Engineer: How does a binder grip a site where charged arginines lie among nonpolar side chains? The target is a flavin reductase like domain-containing protein from Eubacteriales, and the design is an 88-residue minibinder.

Target sequence: MDFQDKRYDVFRMFNDRWALVTAGDIEHYNTMTIGWGSLGTIWGPPHNGRSIVTVYVSPDRYTHEFLEKNDYFTVSFFPEEYRRDLALLGSRSGRNGDKVAETALTPLAVAHGVDFAQAELTFVCRKLYSHQFEAEKVPEEVHDWIYTRVSPHTMFIGEIVDVIER

Starting binder: SSGENLRDLARDIRDVFRSYGLDDIADELEDKIANMTPEDLVDFLVEQGVTKDPELLSKVLDVFMQYAVSIMDEDIYNAMVELEEAAQ

Folding the sequences together gives this model.
């Protein structure tokens, strides 16, 4: 697998470009836009660690329920022309309807989950670990900024088991 | 709250105006923030000619999108759409 030899713009790909995190299957899934994430390595002997994507999702979001109940999730990145669609998917809940149907995005079934036809890069991830941030351990200025508004995010770590590029 | 989200958004937009040297516009916005609705903010931006300056509009829209997504605020997203429509 040659994704480990590729270069990723890790400080911009989440923060500037955003991604969709998606869990479930084509008949019952949910997705939302995320602006925080990382690529990295955890567990394993030297030179043979697991390649991972880490994402952060608040328990207040409908997608969090799907991430908890499913063994896999996908993380998908899009050409800039879809930024308005990602803004919609990040600002609305899927709890009350099919928000994806309001976008130009077309859901696709893939092994272990859901991707989108318009995605240029998708990591298919097997969930390894999750933990909700403990609010008292978060820097005070961060707590006062966001955790007065939403529940502390849950960190989800997933091992990359496939990479889809378009 | 919705009102707090809008006031935070407006303050960031004020800072965009200051970064462009548009201090009179930034000051006027600051004076109005306390009681603004989303519609009031869109009306203000249109009145100040933001919709006729593509670079400034792009920066302002980006601030709207960041707030709409980061705090899941549909009213801010809808205000952004209204501003885009006014620019066409």
């Amino acid at each position: 697998m040659d994704f480990q030899d590729k270069r990723y713009d890790v400080f911009r790909m989440f923060n500037d470009r955003w991604a969709l995190v998606t869990a479930g299957d084509i008949e019952h899934y949910n997705t939302m836009t995320i602006g925080w994430g990382s690529l990295g390595t955890i567990w394993g002997p030297p030179h043979n660690g697991r390649s991972i994507v880490t994402v952060y999702v608040s328990p207040d979001r409908y997608t969090h329920e799907f991430l908890e109940k499913n063994d896999y999730f996908t993380v998908s990145f899009f050409p800039e022309e879809y930024r308005r669609d990602l803004a919609l998917l990040g600002s609305r809940s899927g709890r009350n309807g099919d928000k994806v149907a309001e976008t130009a995005l077309t859901p696709l079934a893939v092994a272990h989950g859901v991707d989108f036809a318009q995605a240029e890069l998708t990591f298919v991830c097997r969930k390894l670990y999750s933990h909700q941030f403990e609010a008292e351990k978060v820097p005070e200025e961060v707590h006062d900024w966001i955790y007065t508004r939403v529940s502390p995010h849950t960190m989800f770590i997933g091992e990359i088991v496939d990479v889809i590029e378009r | 709250s919705s009102g707090e989200n809008l006031r935070d958004l407006a303050r960031d937009i004020r800072d965009v105006f200051r970064s462009y040297g548009l201090d009179d516009i930034a000051d006027e916005l600051e004076d109005k923030i306390a009681n603004m609705t989303p519609e009031d903010l869109v009306d203000f931006l249109v009145e100040q000619g933001v919709t006729k300056d593509p670079e400034l509009l792009s920066k302002v829209l980006d601030v709207f999108m960041q707030y709409a997504v980061s705090i899941m605020d549909e009213d801010i997203y809808n205000a952004m759409v209204e501003l885009e429509e006014a620019a066409q």

Analyst: It has to cover nonpolar surface without stranding charges away from water or a partner. All structures and outcomes here are model predictions, so experiments might show different effects on binding.

Engineer: Take Y77K first. In helix 5, binder Tyr77 rests on target Ala87 and Leu88.

Analyst: That substitution is expected to hurt, so the starting design remains the incumbent, our best so far. No reliable pose emerges; a charged lysine probably suits this nonpolar patch poorly.

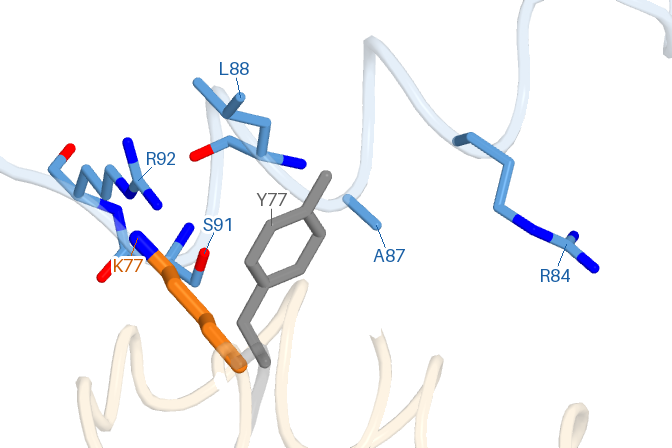
Y77K is overlaid on the earlier pose, with the old side chain gray, the new one orange and target residues, including Ala87 and Leu88, blue. Each close-up shows one of several predicted models, with close polar atoms joined by dashes; the description keeps to bonds found in a majority of the models.

Engineer: What about V69Q? Binder Val69, in helix 4, nestles against target Trp18, Thr33, Ala87 and Gly90.

Analyst: The modelled interface deteriorates, and the binder's placement becomes uncertain. Burying a polar amide here is likely costly. Valine stays.

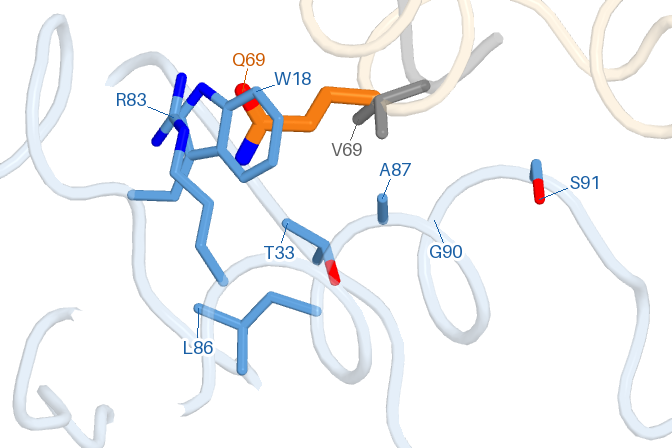
V69Q is overlaid on the earlier pose near target Trp18, Thr33, Ala87 and Gly90.

Engineer: And E74D? Binder Glu74, in helix 5, lies against target Arg92 and forms a salt bridge with it.

Analyst: It is expected to hurt and is dropped. Aspartate keeps the charge with less reach, which may matter in this particular design, but there is no dependable pose to check.

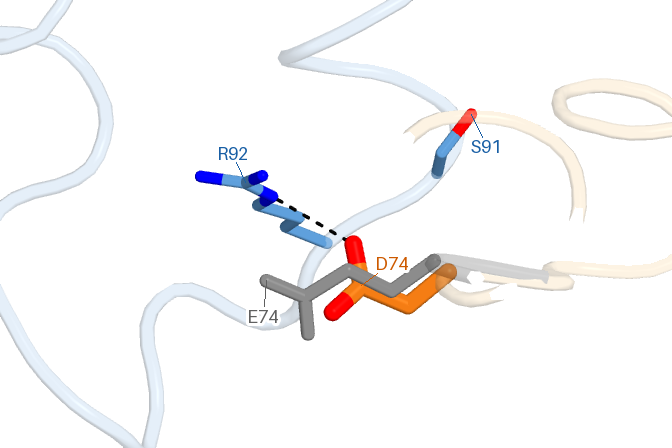
E74D is shown with target Ser91 and Arg92.

Engineer: M65W+Y77V replaces binder Met65, which meets target Arg83 and Ala87 from helix 4, and the tyrosine over target Ala87 and Leu88.

Analyst: With this pair the modelled interface deteriorates, leaving no trustworthy pose. Tryptophan may be too bulky or valine too small; their effects cannot be separated.

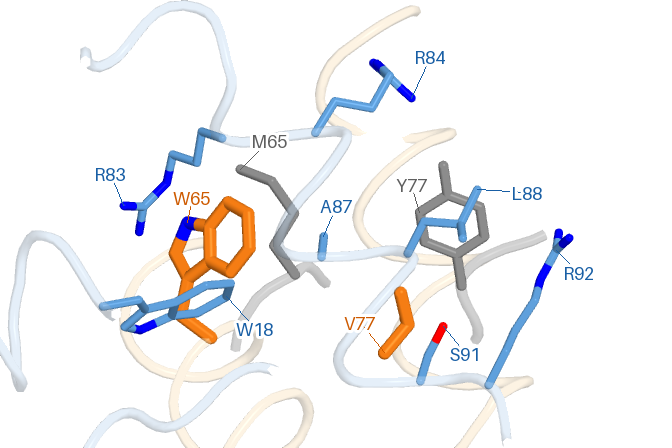
M65W+Y77V appears with target Trp18, Arg83, Ala87 and Leu88.

Engineer: A68T+Y77Q changes that same tyrosine plus binder Ala68, which grazes target Gly90 and Ser91 from helix 4.

Analyst: These too are expected to hurt, and the incumbent stands. The new contacts are uncertain. Losing the ring is a plausible cause, though threonine may contribute.

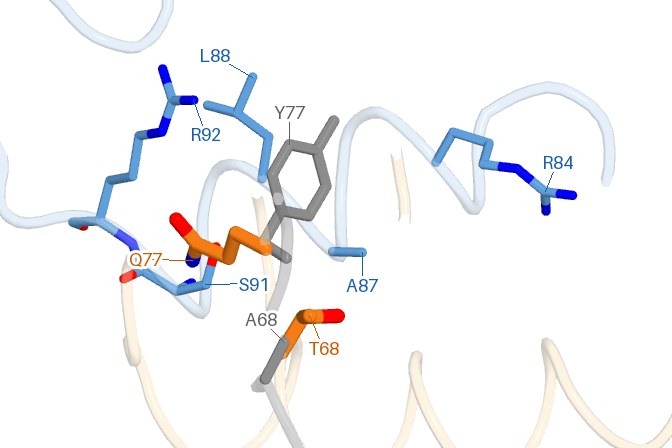
A68T+Y77Q is overlaid on the earlier pose near target Ala87, Leu88 and Ser91.

Engineer: How does Y77F fare, at the same spot over target Ala87 and Leu88?

Analyst: The modelled interface improves, making this the incumbent. Binder Phe77 keeps both contacts and adds target Ser91 and Arg92. Without the hydroxyl, the ring may settle more snugly.

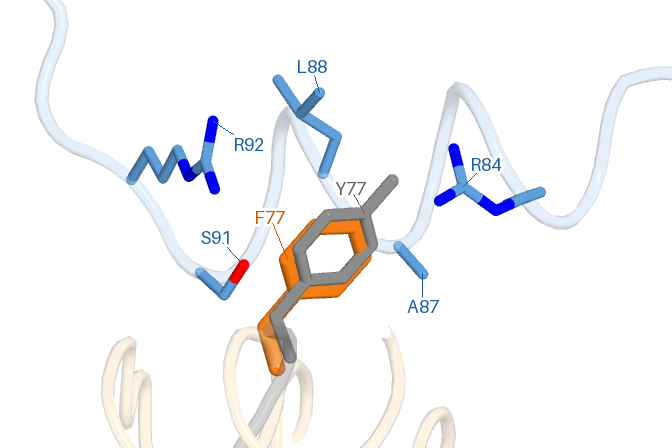
Y77F is shown with target Ala87, Leu88, Ser91 and Arg92.

Engineer: Next is V69L+N78K. Binder Val69 now touches target Trp18, Thr33 and Ala87, while binder Asn78, in helix 5, hydrogen-bonds to target Arg92.

Analyst: The pair is expected to hurt badly and is discarded. No clear pose results. Leucine might crowd a space that fits valine, and lysine might repel the arginine, but this round isolates neither.

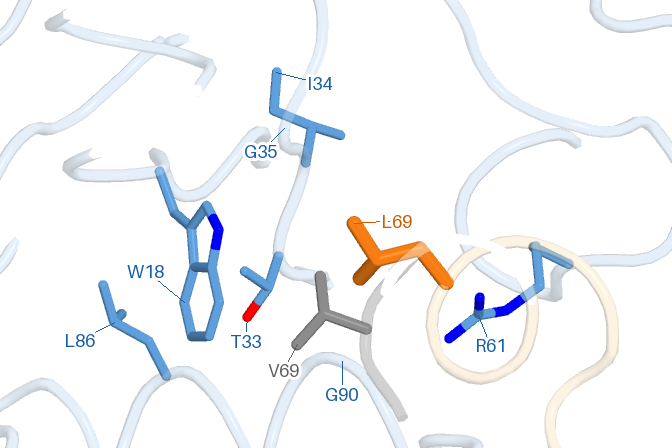
V69L appears with target Trp18, Thr33, Leu86 and Gly90.

Engineer: What of N5D+S70L? Binder Asn5, in helix 1, hydrogen-bonds to target Arg149; binder Ser70, in helix 4, has no consistent partner.

Analyst: Together they are expected to help, and both carry forward. The aspartate forms a salt bridge with target Arg149, and the leucine covers target Trp145 and Ile146. Charge pairing, nonpolar burial or both could be responsible.

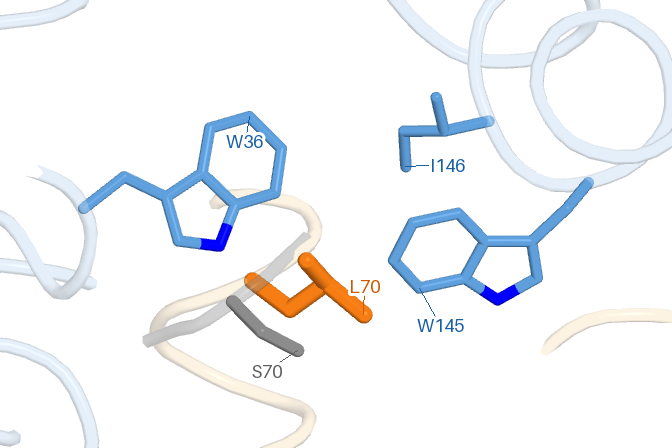
S70L is shown with target Trp36, Trp145 and Ile146.

Engineer: M72G removes a binder loop side chain that leans on target Arg61. What follows?

Analyst: The modelled interface improves, so glycine joins the incumbent. It only brushes target Arg61, Gly90 and Ser91, and binder Val69 loses contact with target Gly90. These contacts do not explain the gain; perhaps glycine lets the loop turn more easily.

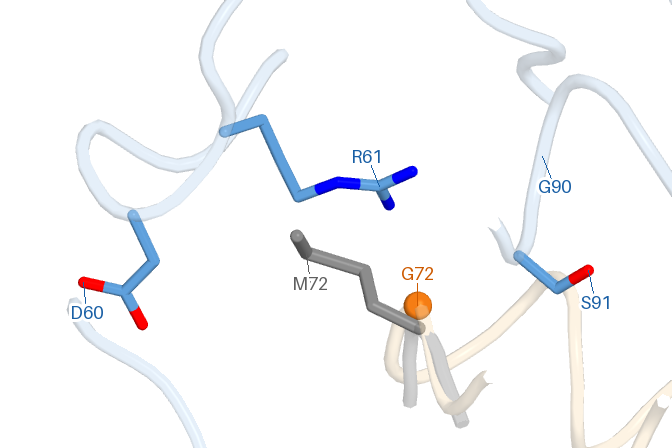
M72G appears with target Asp60, Arg61, Gly90 and Ser91.

Engineer: Consider E4R+D8G in helix 1. Binder Glu4 skims target Arg149, and binder Asp8 forms a salt bridge with it.

Analyst: That combination is expected to hurt and is set aside. Neither new residue holds a target contact, and binder Asp5 loses its bridge too. Binder Met65, Val69 and Leu70 gain contacts with target Trp18, Gly90 and Trp36 respectively, apparently too little to offset the lost charge pairing.

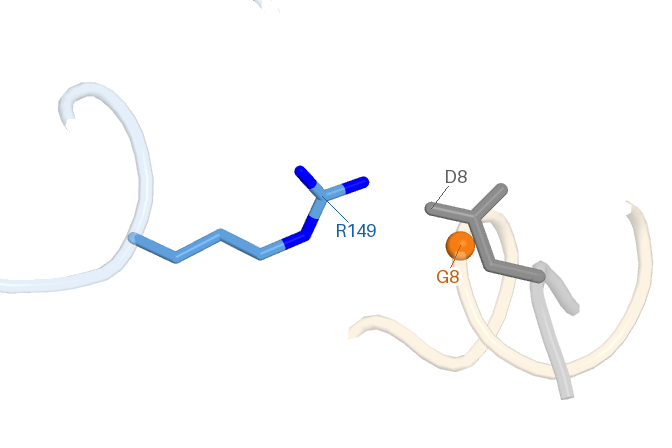
D8G is shown with target Arg149.

Engineer: And Q66T+D73Q? Binder Gln66, in helix 4, lightly touches target Trp18 and Arg83; binder Asp73, in the loop, grazes target Ser91.

Analyst: The modelled interface deteriorates, so neither is kept. The same faint contacts persist and offer no explanation.

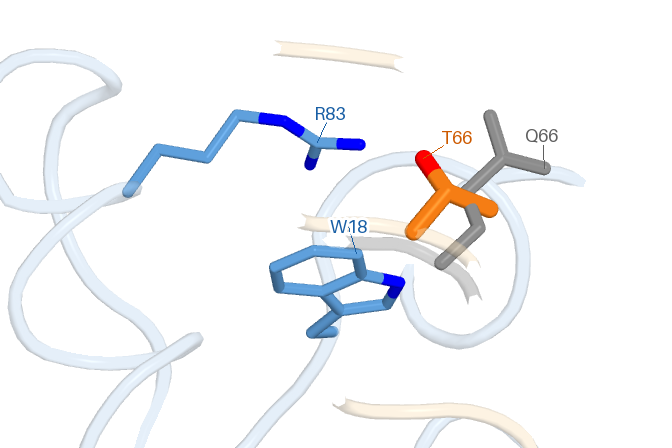
Q66T appears with target Trp18 and Arg83.

Engineer: E84P alters helix 5, where binder Glu84 lies along target Arg84 in a salt bridge.

Analyst: Here the modelled interface deteriorates sharply, and glutamate stays. Proline makes no lasting contact, although binder Met65 picks up target Arg83 and binder Ala68 gains a backbone hydrogen bond to target Ser91. The lost bridge probably matters, and proline may also distort the helix.

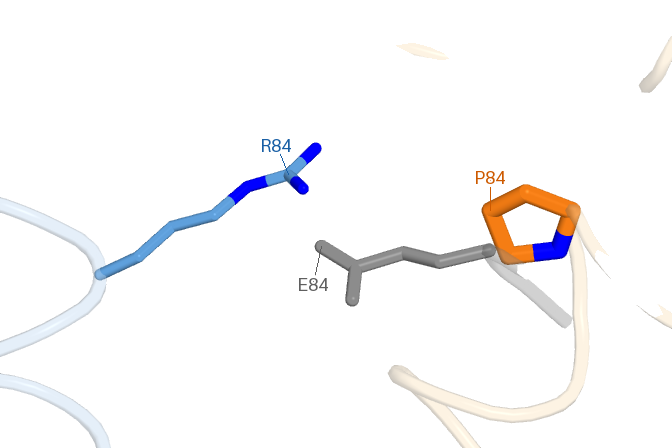
E84P is shown with target Arg84.

Engineer: What does I71F do? Binder Ile71, in helix 4, only just reaches target Arg61, Ile146 and Val150.

Analyst: It is expected to help and enters the incumbent. The ring presses against target Ile146 and Arg149, while binder Glu4 gains packing with that arginine and binder Met65 with target Arg83. The larger side chain seems to fill space that isoleucine leaves open.

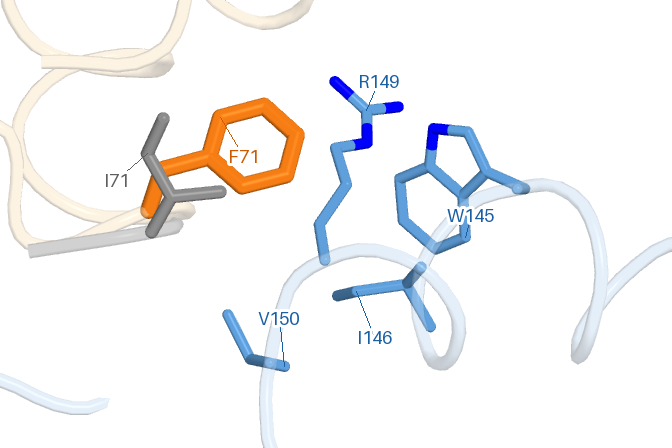
I71F appears with target Trp145, Ile146, Arg149 and Val150.

Engineer: How about E4R alone, now that binder Glu4 both rests on target Arg149 and pairs with its charge?

Analyst: The modelled interface holds about level, and the incumbent is retained. The new arginine hydrogen-bonds to target Thr148 and still contacts target Arg149, bringing like charges close. The added bond may offset the poorer electrostatics.

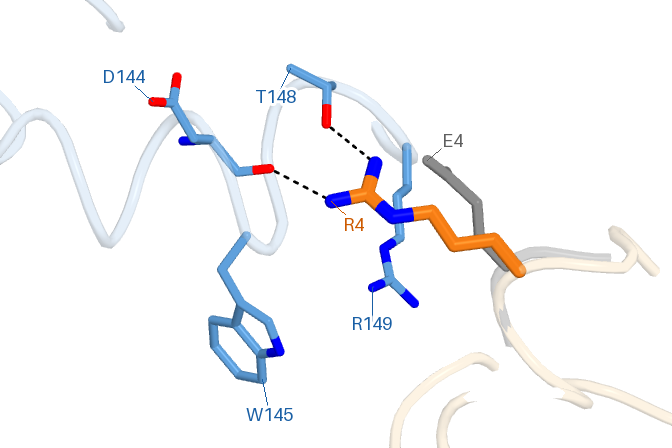
E4R is shown with target Thr148 and Arg149.

Engineer: N78D replaces the binder asparagine that hydrogen-bonds to target Arg92.

Analyst: Little change is expected, so asparagine stays. Aspartate makes a salt bridge there, but the cost of shedding water from its charge may cancel the benefit.

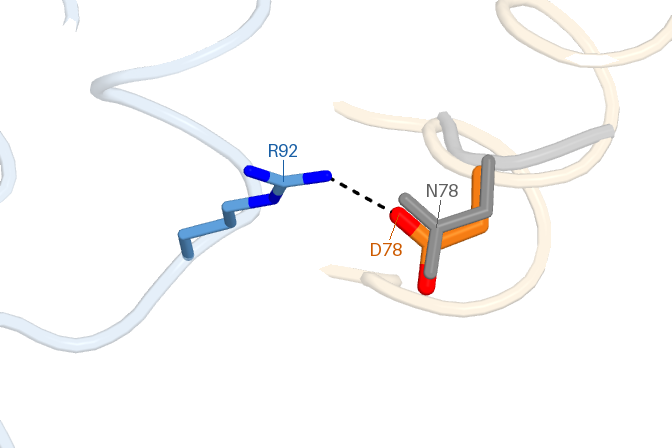
N78D appears with target Arg92.

Engineer: And F77S, where the binder's ring spans target Ala87, Leu88, Ser91 and Arg92?

Analyst: Serine is expected to hurt and is not adopted. It hydrogen-bonds to target Ser91, but binder Glu74 loses its bridge to target Arg92, and binder Met80 loses contact with target Arg84. The ring probably steadies its neighbours as well as covering the patch.

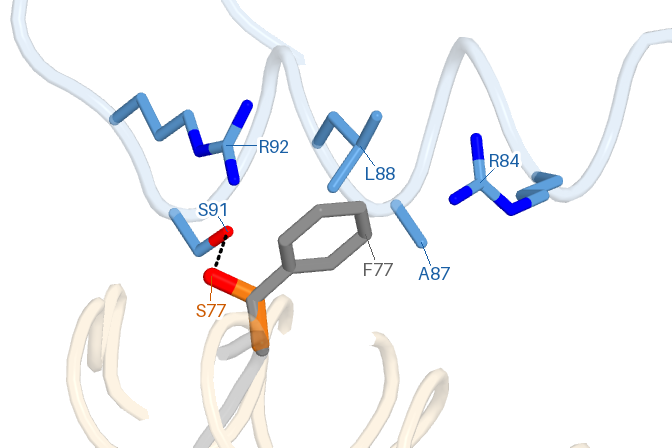
F77S is shown with target Ala87, Leu88, Ser91 and Arg92.

Engineer: What does E74D do in this incumbent? Binder Glu74 has its packing and salt bridge with target Arg92, plus a backbone-to-backbone hydrogen bond with target Ser91.

Analyst: The modelled interface is essentially unchanged, and glutamate remains. Aspartate preserves all those contacts. Since the same substitution is expected to hurt the starting design, tolerance for the shorter acid seems to depend on the surrounding interface.

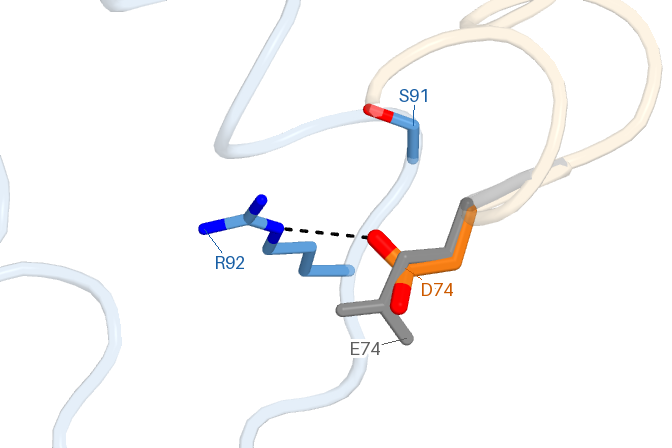
E74D appears with target Ser91 and Arg92.

Engineer: Which design comes out best overall?

Analyst: The one carrying N5D+S70L+I71F+M72G+Y77F. Its modelled interface improves greatly over the start and is predicted with confidence.

Its sequence is: SSGEDLRDLARDIRDVFRSYGLDDIADELEDKIANMTPEDLVDFLVEQGVTKDPELLSKVLDVFMQYAVLFGDEDIFNAMVELEEAAQ

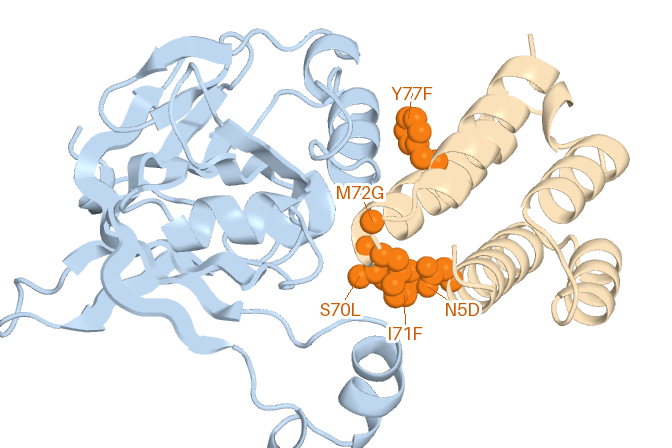
The final complex shows the target in pale blue and the binder in pale orange, with side chains that differ from the start as orange spheres.

Engineer: So what does this target want from a binder?

Analyst: The predictions favor nonpolar contacts flanked by acids. On the binder, that means compact Val69 against target Trp18, Thr33 and Ala87, aromatic Phe77 over target Ala87 and Leu88, and hydrophobic Leu70 and Phe71 at target Trp145 and Ile146. Binder Met65 and Met80 add packing around target Arg84, and glycine is favored at loop position 72.

Binder Glu4, Asp5 and Asp8 pair with target Arg149, while binder Asp62, Glu74 and Glu84 pair with target Arg83, Arg92 and Arg84 respectively. An extra bridge from binder position 78 brings no clear gain, and position 4 tolerates charge reversal.

The predictions disfavor small or polar replacements for the binder's ring at 77, glutamine at 69, proline at 84, and removing the acids at 4 and 8 together.